Client: The target is a Crp/Fnr family transcriptional regulator from Listeriaceae: MMNFFEFHENILRDDFFEKYLDDKLSKKSKKIITKVYYTDKNKVAIIKSGLFICERQSIILKKGDYIYNQDTELVAIETGEIQEFNVTELVSLLEKEELLSNFYLVLVNQYYKRIHFLKSMVSFSSRDRVKFLLERINVYATNELDVYDIGIRQVARFCNCSLNTVKKAM

The starting binder is a 79-residue minibinder: NSEERRRLFLSILRIIQNAESSVDRLLRRFRRRRYDDDDDDDASRAFREILRIFERALRRILSAIREYRRRERERRRRR

Folding the sequences together gives this model.
């Protein structure tokens, strides 16, 4: 009997577990994302690798994070792999395995962490928001990234500041 | 029961999606500043408003979870 932590870790790590899911979920798919991932309201996804941002909503997404947003764009700042599930199929599987309540809490905790990040952004000047974004991205990044690696327009939108401020914060 | 659990999950997703739509509307009202004219007070105000939207959504999510758990406890007493 698998708890939700085991389910989550198996999705991220275990190619054998992928074959288990093939028997249970007919509409799942995997995608390699080099530039932009477009979300779909009928899907829930998990990031298996890479590093993503939604600059419009000031969100950083990394390995192990779920994507359940409606119609928005995630920019890959590191190429990644995203596992997609049909919402109805995933919910039915999780309920059958008695994991759906734990899944709700994981989604809520991820949302709470987003709120915590935004609380920090509120307290900063434009220059400090850019530096804070770089610091947080570089916690997860494979190689150290600067604003040109991410994209200065993406950084400016993420931090709600001018392109000049982004360039000067280097 | 399984139907109520599914409805709770979908309700949580809808609350989040509605909050994100509200953030998008808010951000369309904010004007881009010229390169050398950033107003940190305006930017801080924008982030505070986004934060308020997400905090309100979180409260609604937690309320929905609490109500679901209350109904489950009542159902178990009757069985």
């Amino acid at each position: 009997m698998m708890n939700f932590f085991e389910f989550h870790e198996n999705i991220l790590r275990d190619d054998f577990f992928e074959k288990y899911l093939d028997d249970k979920l007919s509409k799942k798919s995997k995608k390699i994302i080099t530039k932009v991932y477009y979300t779909d309201k009928n899907k829930v996804a998990i990031i298996k690798s890479g590093l993503f941002i939604c600059e419009r909503q000031s969100i950083i997404l990394k390995k192990g994070d779920y994507i359940y947003n409606q119609d928005t764009e995630l920019v890959a700042i590191e190429t990644g792999e995203i596992q997609e599930f049909n919402v109805t199929e995933l919910v039915s599987l999780l309920e059958k395995e008695e994991l759906l309540s734990n899944f709700y809490l994981v989604l809520v905790n991820q949302y709470y962490k987003r709120i915590h990040f935004l609380k920090s952004m509120v307290s900063f000047s434009s220059r400090d928001r850019v530096k804070f974004l770089l610091e947080r991205i570089n916690v997860y990044a494979t190689n150290e990234l600067d604003v040109y690696d991410i994209g200065i327009r993406q950084v400016a939108r993420f931090c709600n500041c001018s392109l000049n401020t982004v360039k000067k914060a280097m | 029961n399984s139907e109520e659990r599914r409805r709770l999950f979908l309700s949580i997703l809808r609350i989040i999606q509605n909050a994100e739509s509200s953030v998008d509307r808010l951000l369309r009202r904010f004007r881009r500043r010229r390169y050398d004219d950033d107003d940190d007070d305006d930017a801080s105000r924008a982030f505070r408003e986004i934060l308020r939207i997400f905090e309100r959504a979180l409260r609604r999510i937690l309320s929905a979870i609490r109500e679901y758990r209350r109904r489950e406890r009542e159902r178990r007493r009757r069985r």

How does it sit?

Consultant: Every structure and outcome here is a computed prediction, untested by experiment. Two binder helices lie against the target. On the first, F9, I12 and I16 cover a hydrophobic patch including target L100, Y104 and Y111. On the second, F47, L51, F54 and L58 follow the target's surface from R129 to Y111. Each mutant is compared with the parent, the best design so far.

Client: What does L8→A + D40→N do?

Consultant: In the first helix, L8 rests on target Y104; in the second, D40 hydrogen-bonds to target S126. The mutant scores below the parent and is dropped. Its placement is too uncertain to read contacts from, so either replacement could be responsible.

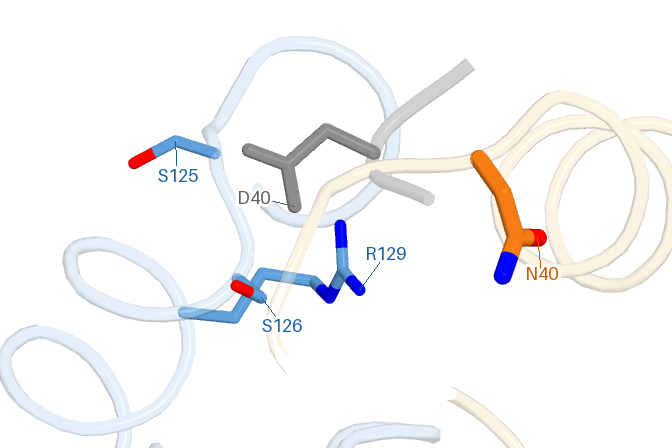
D40→N near target S125, S126 and R129, with the old side chain gray, the new orange and target residues blue. Only one of the repeated predictions is pictured each time, with dashes for its possible hydrogen bonds; the description keeps to bonds found in a majority of the models.

Client: And A43→S, in the second helix?

Consultant: A43 only grazes target R129 and N160. The modelled interaction gets stronger, making this the parent. Serine hydrogen-bonds to target S126 and R129, so a small hydroxyl probably suits this polar spot.

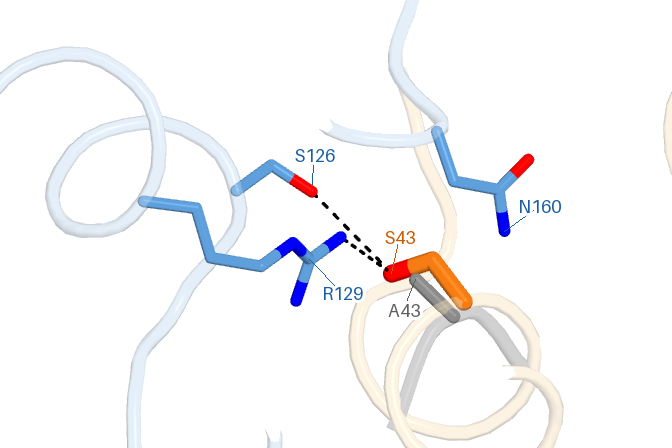
A43→S with target S126, R129 and N160.

Client: What about D37→E, in the connecting loop?

Consultant: D37 just brushes target K168. The score is about level, so the parent stays. The longer acid finds no lasting partner.

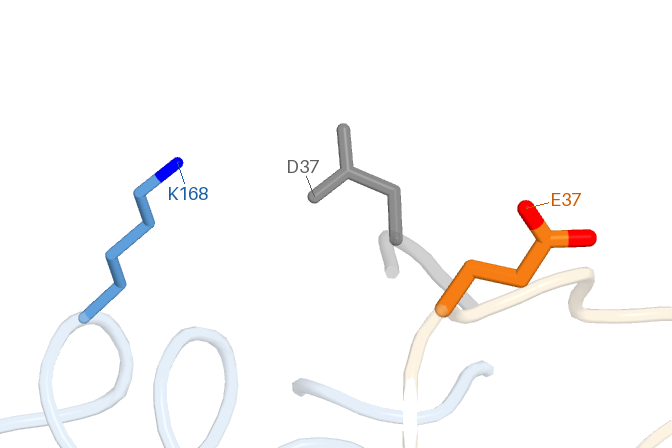
D37→E beside target K168.

Client: How does E20→N + D40→E fare?

Consultant: E20, in the first helix, lies against target Q57 and N69 and forms a salt bridge with R114. D40 contacts target S125 and S126. Little changes, and neither replacement is kept. N20 retains only target Q57, while E40 reproduces the aspartate's contacts.

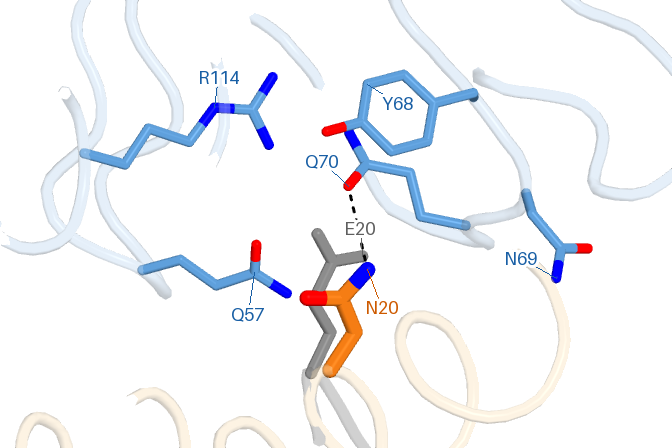
E20→N among target Q57, N69 and R114.

Client: And L10→Y + A19→V + F47→Q?

Consultant: In the first helix, L10 skims target V87 and A19 skims Y111. F47 sits against target M121, V122, R129, C159 and N160. This mutant scores above the parent and replaces it. Y10 settles onto target V87 and V91, V19 stays marginal, and Q47 keeps M121, V122 and R129. Extra hydrophobic cover may help, as may an amide near the target's arginine, but the effects cannot be separated.

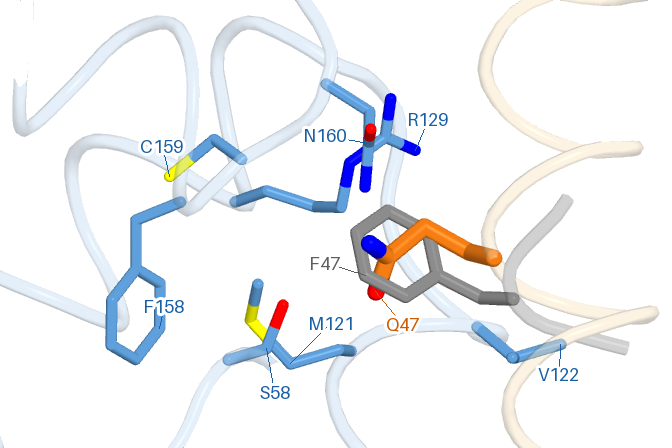
F47→Q with target M121, V122, R129 and N160.

Client: What happens with E20→D + L51→R?

Consultant: E20 now touches target N69 and hydrogen-bonds to the Q70 backbone. L51 nestles against target L118, K119 and V122. The modelled interaction gets much weaker, and the parent stands. The binder shifts; D20 pairs with target N69 and R114, but R51 has no stable contact. Putting a positive charge on a greasy patch beside a lysine is the likelier cause.

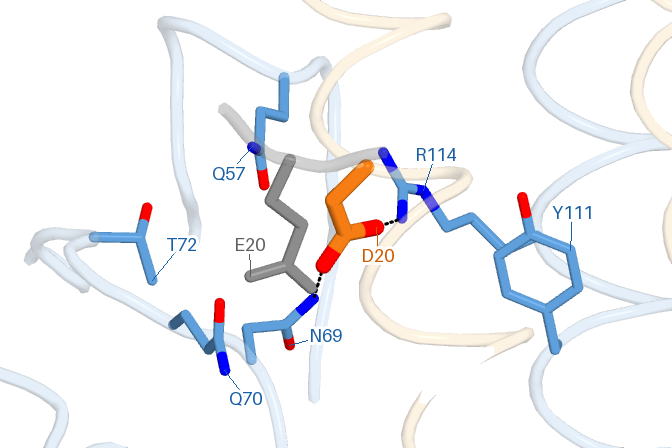
E20→D near target N69, Q70 and R114.

Client: What about I16→Y + A46→Y?

Consultant: I16 lies on target Y68 and Y111, and A46, in the second helix, on target N160. The score hardly moves, so both are set aside. Each tyrosine keeps those contacts and adds a hydrogen bond to the target backbone, Y16 at L107 and Y46 at R56. Binder Q47 loses target M121 and R129, perhaps offsetting the gains.

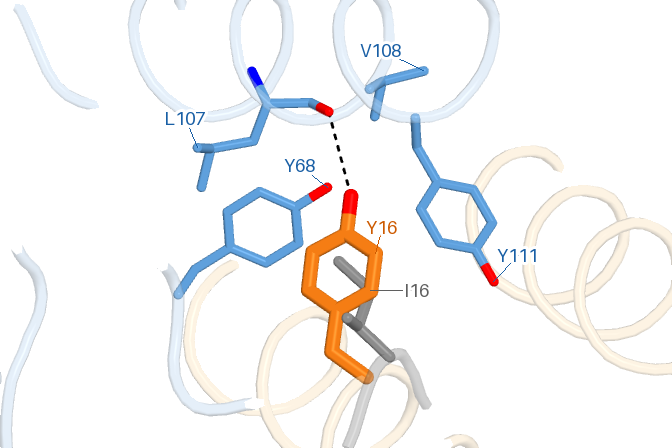
I16→Y with target Y68, L107 and Y111.

Client: And L27→K + F54→A?

Consultant: L27, in the first helix, leans on target R56. F54 spans target Q57, I59, Y111, I115 and L118. The pair scores above the parent and is carried forward. K27 hydrogen-bonds to target S58 and the backbones of target E55, R157 and F158, while A54 gives up the ring's packing but has a backbone hydrogen bond to target Y111. Lysine's amine suits clustered oxygens and plausibly drives the gain, though removing the ring could also help the fit.

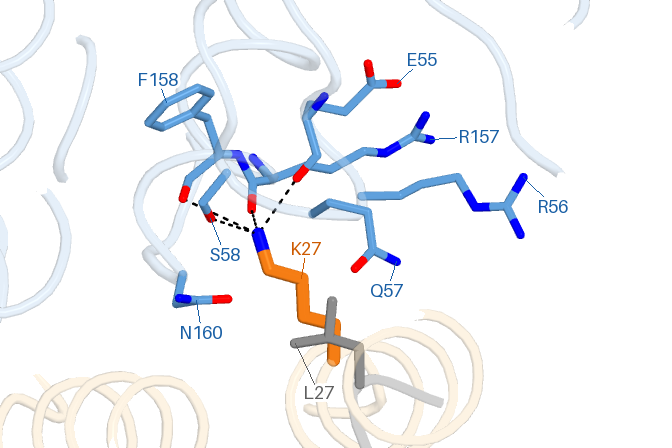
L27→K among target E55, R56, S58, R157 and F158.

Client: How about R5→K + E55→P?

Consultant: Both old residues form salt bridges: R5, near the binder's start, with target E95, and binder E55 with target K119. The modelled interaction gets weaker, so the parent remains. K5 lies on target L100, and P55 scarcely reaches target I115. Both bridges go, though binder R6 picks up target E95. Proline may also strain the second helix.

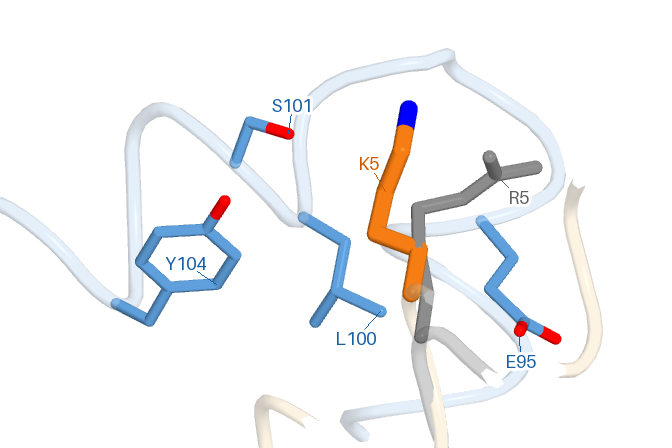
R5→K near target E95 and L100.

Client: And R5→N + R6→L?

Consultant: Both arginines touch target E95, and R6 also hydrogen-bonds to target S92. This one scores below the parent and is discarded. N5 hydrogen-bonds to target E95 and Y104, and L6 rests on target T88 and V91, but binder F9 loses target L100 and L107. Leaving that glutamate with neither arginine may be the cost.

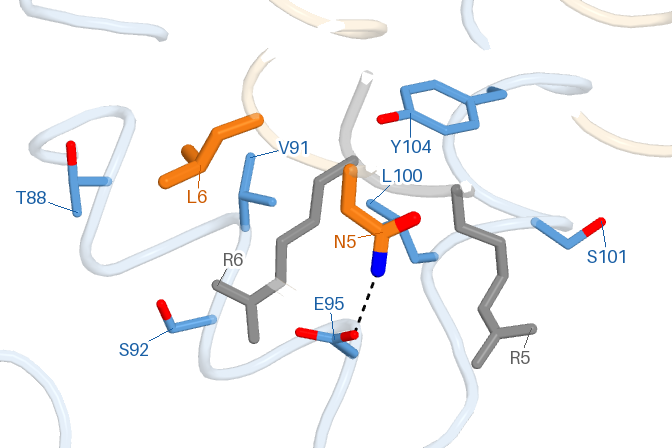
R5→N + R6→L with target T88, V91, E95 and Y104.

Client: What does R5→E + E20→N give?

Consultant: R5 has its bridge to target E95, and E20 now contacts target Q57. The modelled interaction gets stronger, and both join the parent. E5 lies on target L100 and Y104 and hydrogen-bonds to the S101 backbone, while binder R6 takes over the bridge. N20 hydrogen-bonds to target N69 and R114. It lacked those bonds in the earlier, level mutant, so its value may depend on its surroundings.

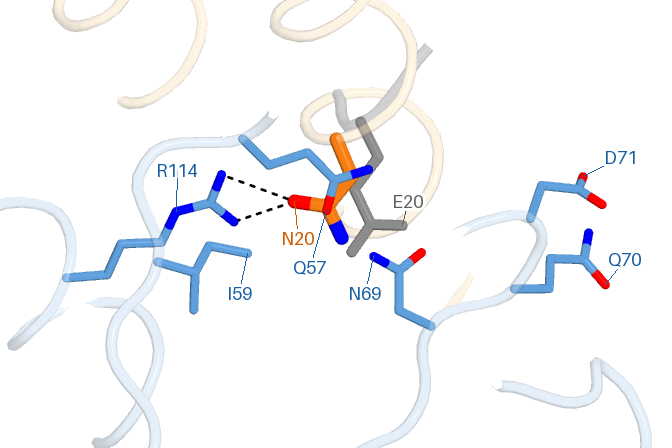
E20→N with target Q57, N69 and R114.

Client: What about R28→T + I61→L?

Consultant: R28, in the first helix, sits close to the like-charged target R56. I61, in the second, fits against target V108 and Y111. The mutant scores far below the parent and is dropped. The binder moves, T28 has no consistent partner, and L61 keeps only target V108. Isoleucine's shape may matter, but these contacts do not fully explain so large a fall.

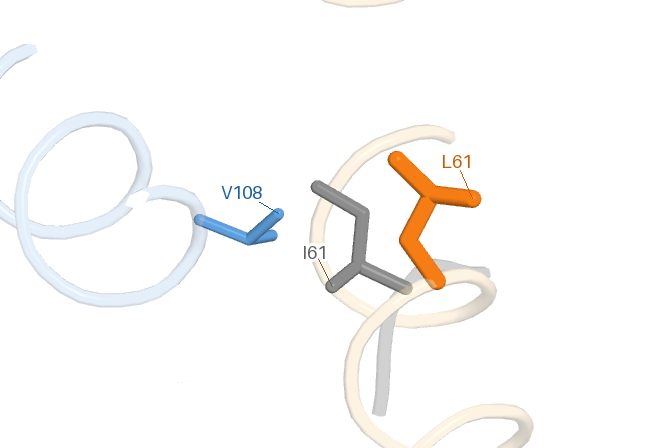
I61→L beside target V108, with the old binder overlaid on the new pose.

Client: And F9→L alone?

Consultant: F9 covers target V91, L100, F103, Y104 and L107. The result is roughly a tie, and phenylalanine stays. Leucine keeps target V91, F103 and Y104, while binder L13 picks up L107, so a smaller hydrophobic residue apparently suffices.

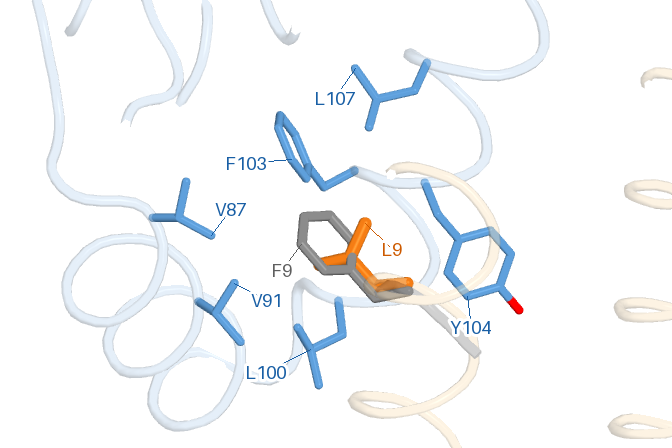
F9→L among target V91, L100, F103, Y104 and L107.

Client: How does S21→R + S44→D + A57→G fare?

Consultant: S21, in the first helix, has no regular partner. In the second, S44 grazes target R129 and A57 grazes Y111. The modelled interaction is essentially unchanged, and none is kept. R21 and D44 form salt bridges with target D71 and R129 respectively, and G57 remains peripheral. Losing the bridge from binder E55 to target K119 may cancel any benefit.

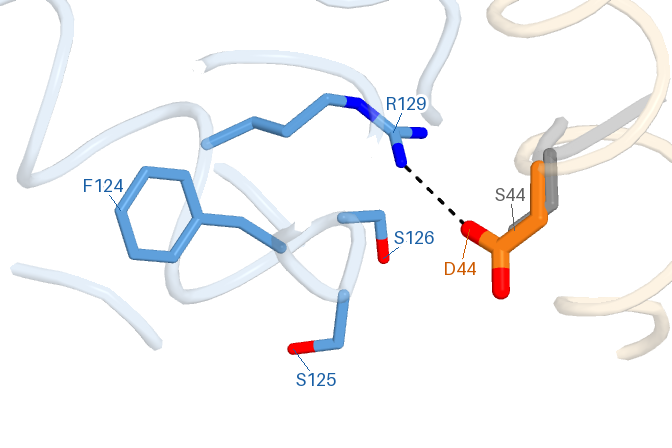
S44→D near target S126 and R129.

Client: And D40→E + S44→D?

Consultant: D40 hydrogen-bonds to target S126, and S44 is just within reach of target R129. It scores alongside the parent, which stays. E40 keeps the bond and D44 again bridges to target R129, but binder K27 and D37 each lose a hydrogen bond. The added bridge brings no evident net gain.

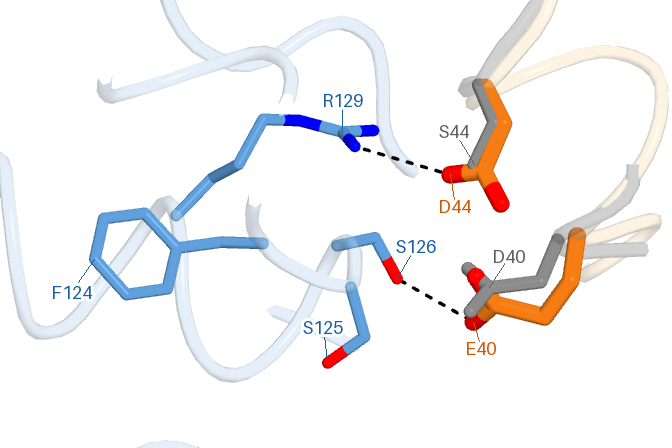
D40→E + S44→D with target S126 and R129.

Client: Which design is best overall?

Consultant: The one carrying R5→E + L10→Y + A19→V + E20→N + L27→K + A43→S + F47→Q + F54→A. It scores far above the start, with a confidently predicted interface: NSEEERRLFYSILRIIQNVNSSVDRLKRRFRRRRYDDDDDDDSSRAQREILRIAERALRRILSAIREYRRRERERRRRR

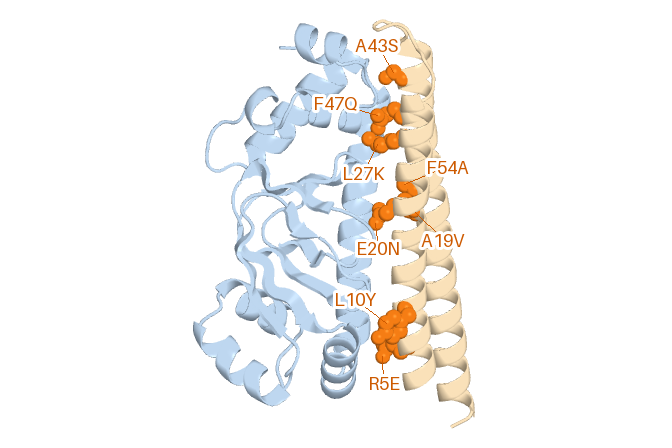
The final complex, target pale blue and binder pale orange, with changed side chains as orange spheres.

Client: So what does this target want?

Consultant: The predictions favor hydrophobic side chains at binder positions 8, 9, 12 and 16, around target Y104 and Y111, and at 51, 58 and 61, along the target surface from V108 to V122. Position 54 can be small.

Around these, they favor polar partners: binder R6 for target E95, N20 for N69 and R114, K27 for the backbone oxygens near S58, an acid at 40 for S126, and S43 and Q47 for R129. Only the serine's benefit is isolated.

They argue against arginine at 51, proline at 55, removing both arginines at 5 and 6, and combining L8→A + D40→N or R28→T + I61→L, although all that evidence comes from paired replacements. Extra tyrosines at 16 and 46, or a salt bridge from 44, bring no clear predicted gain.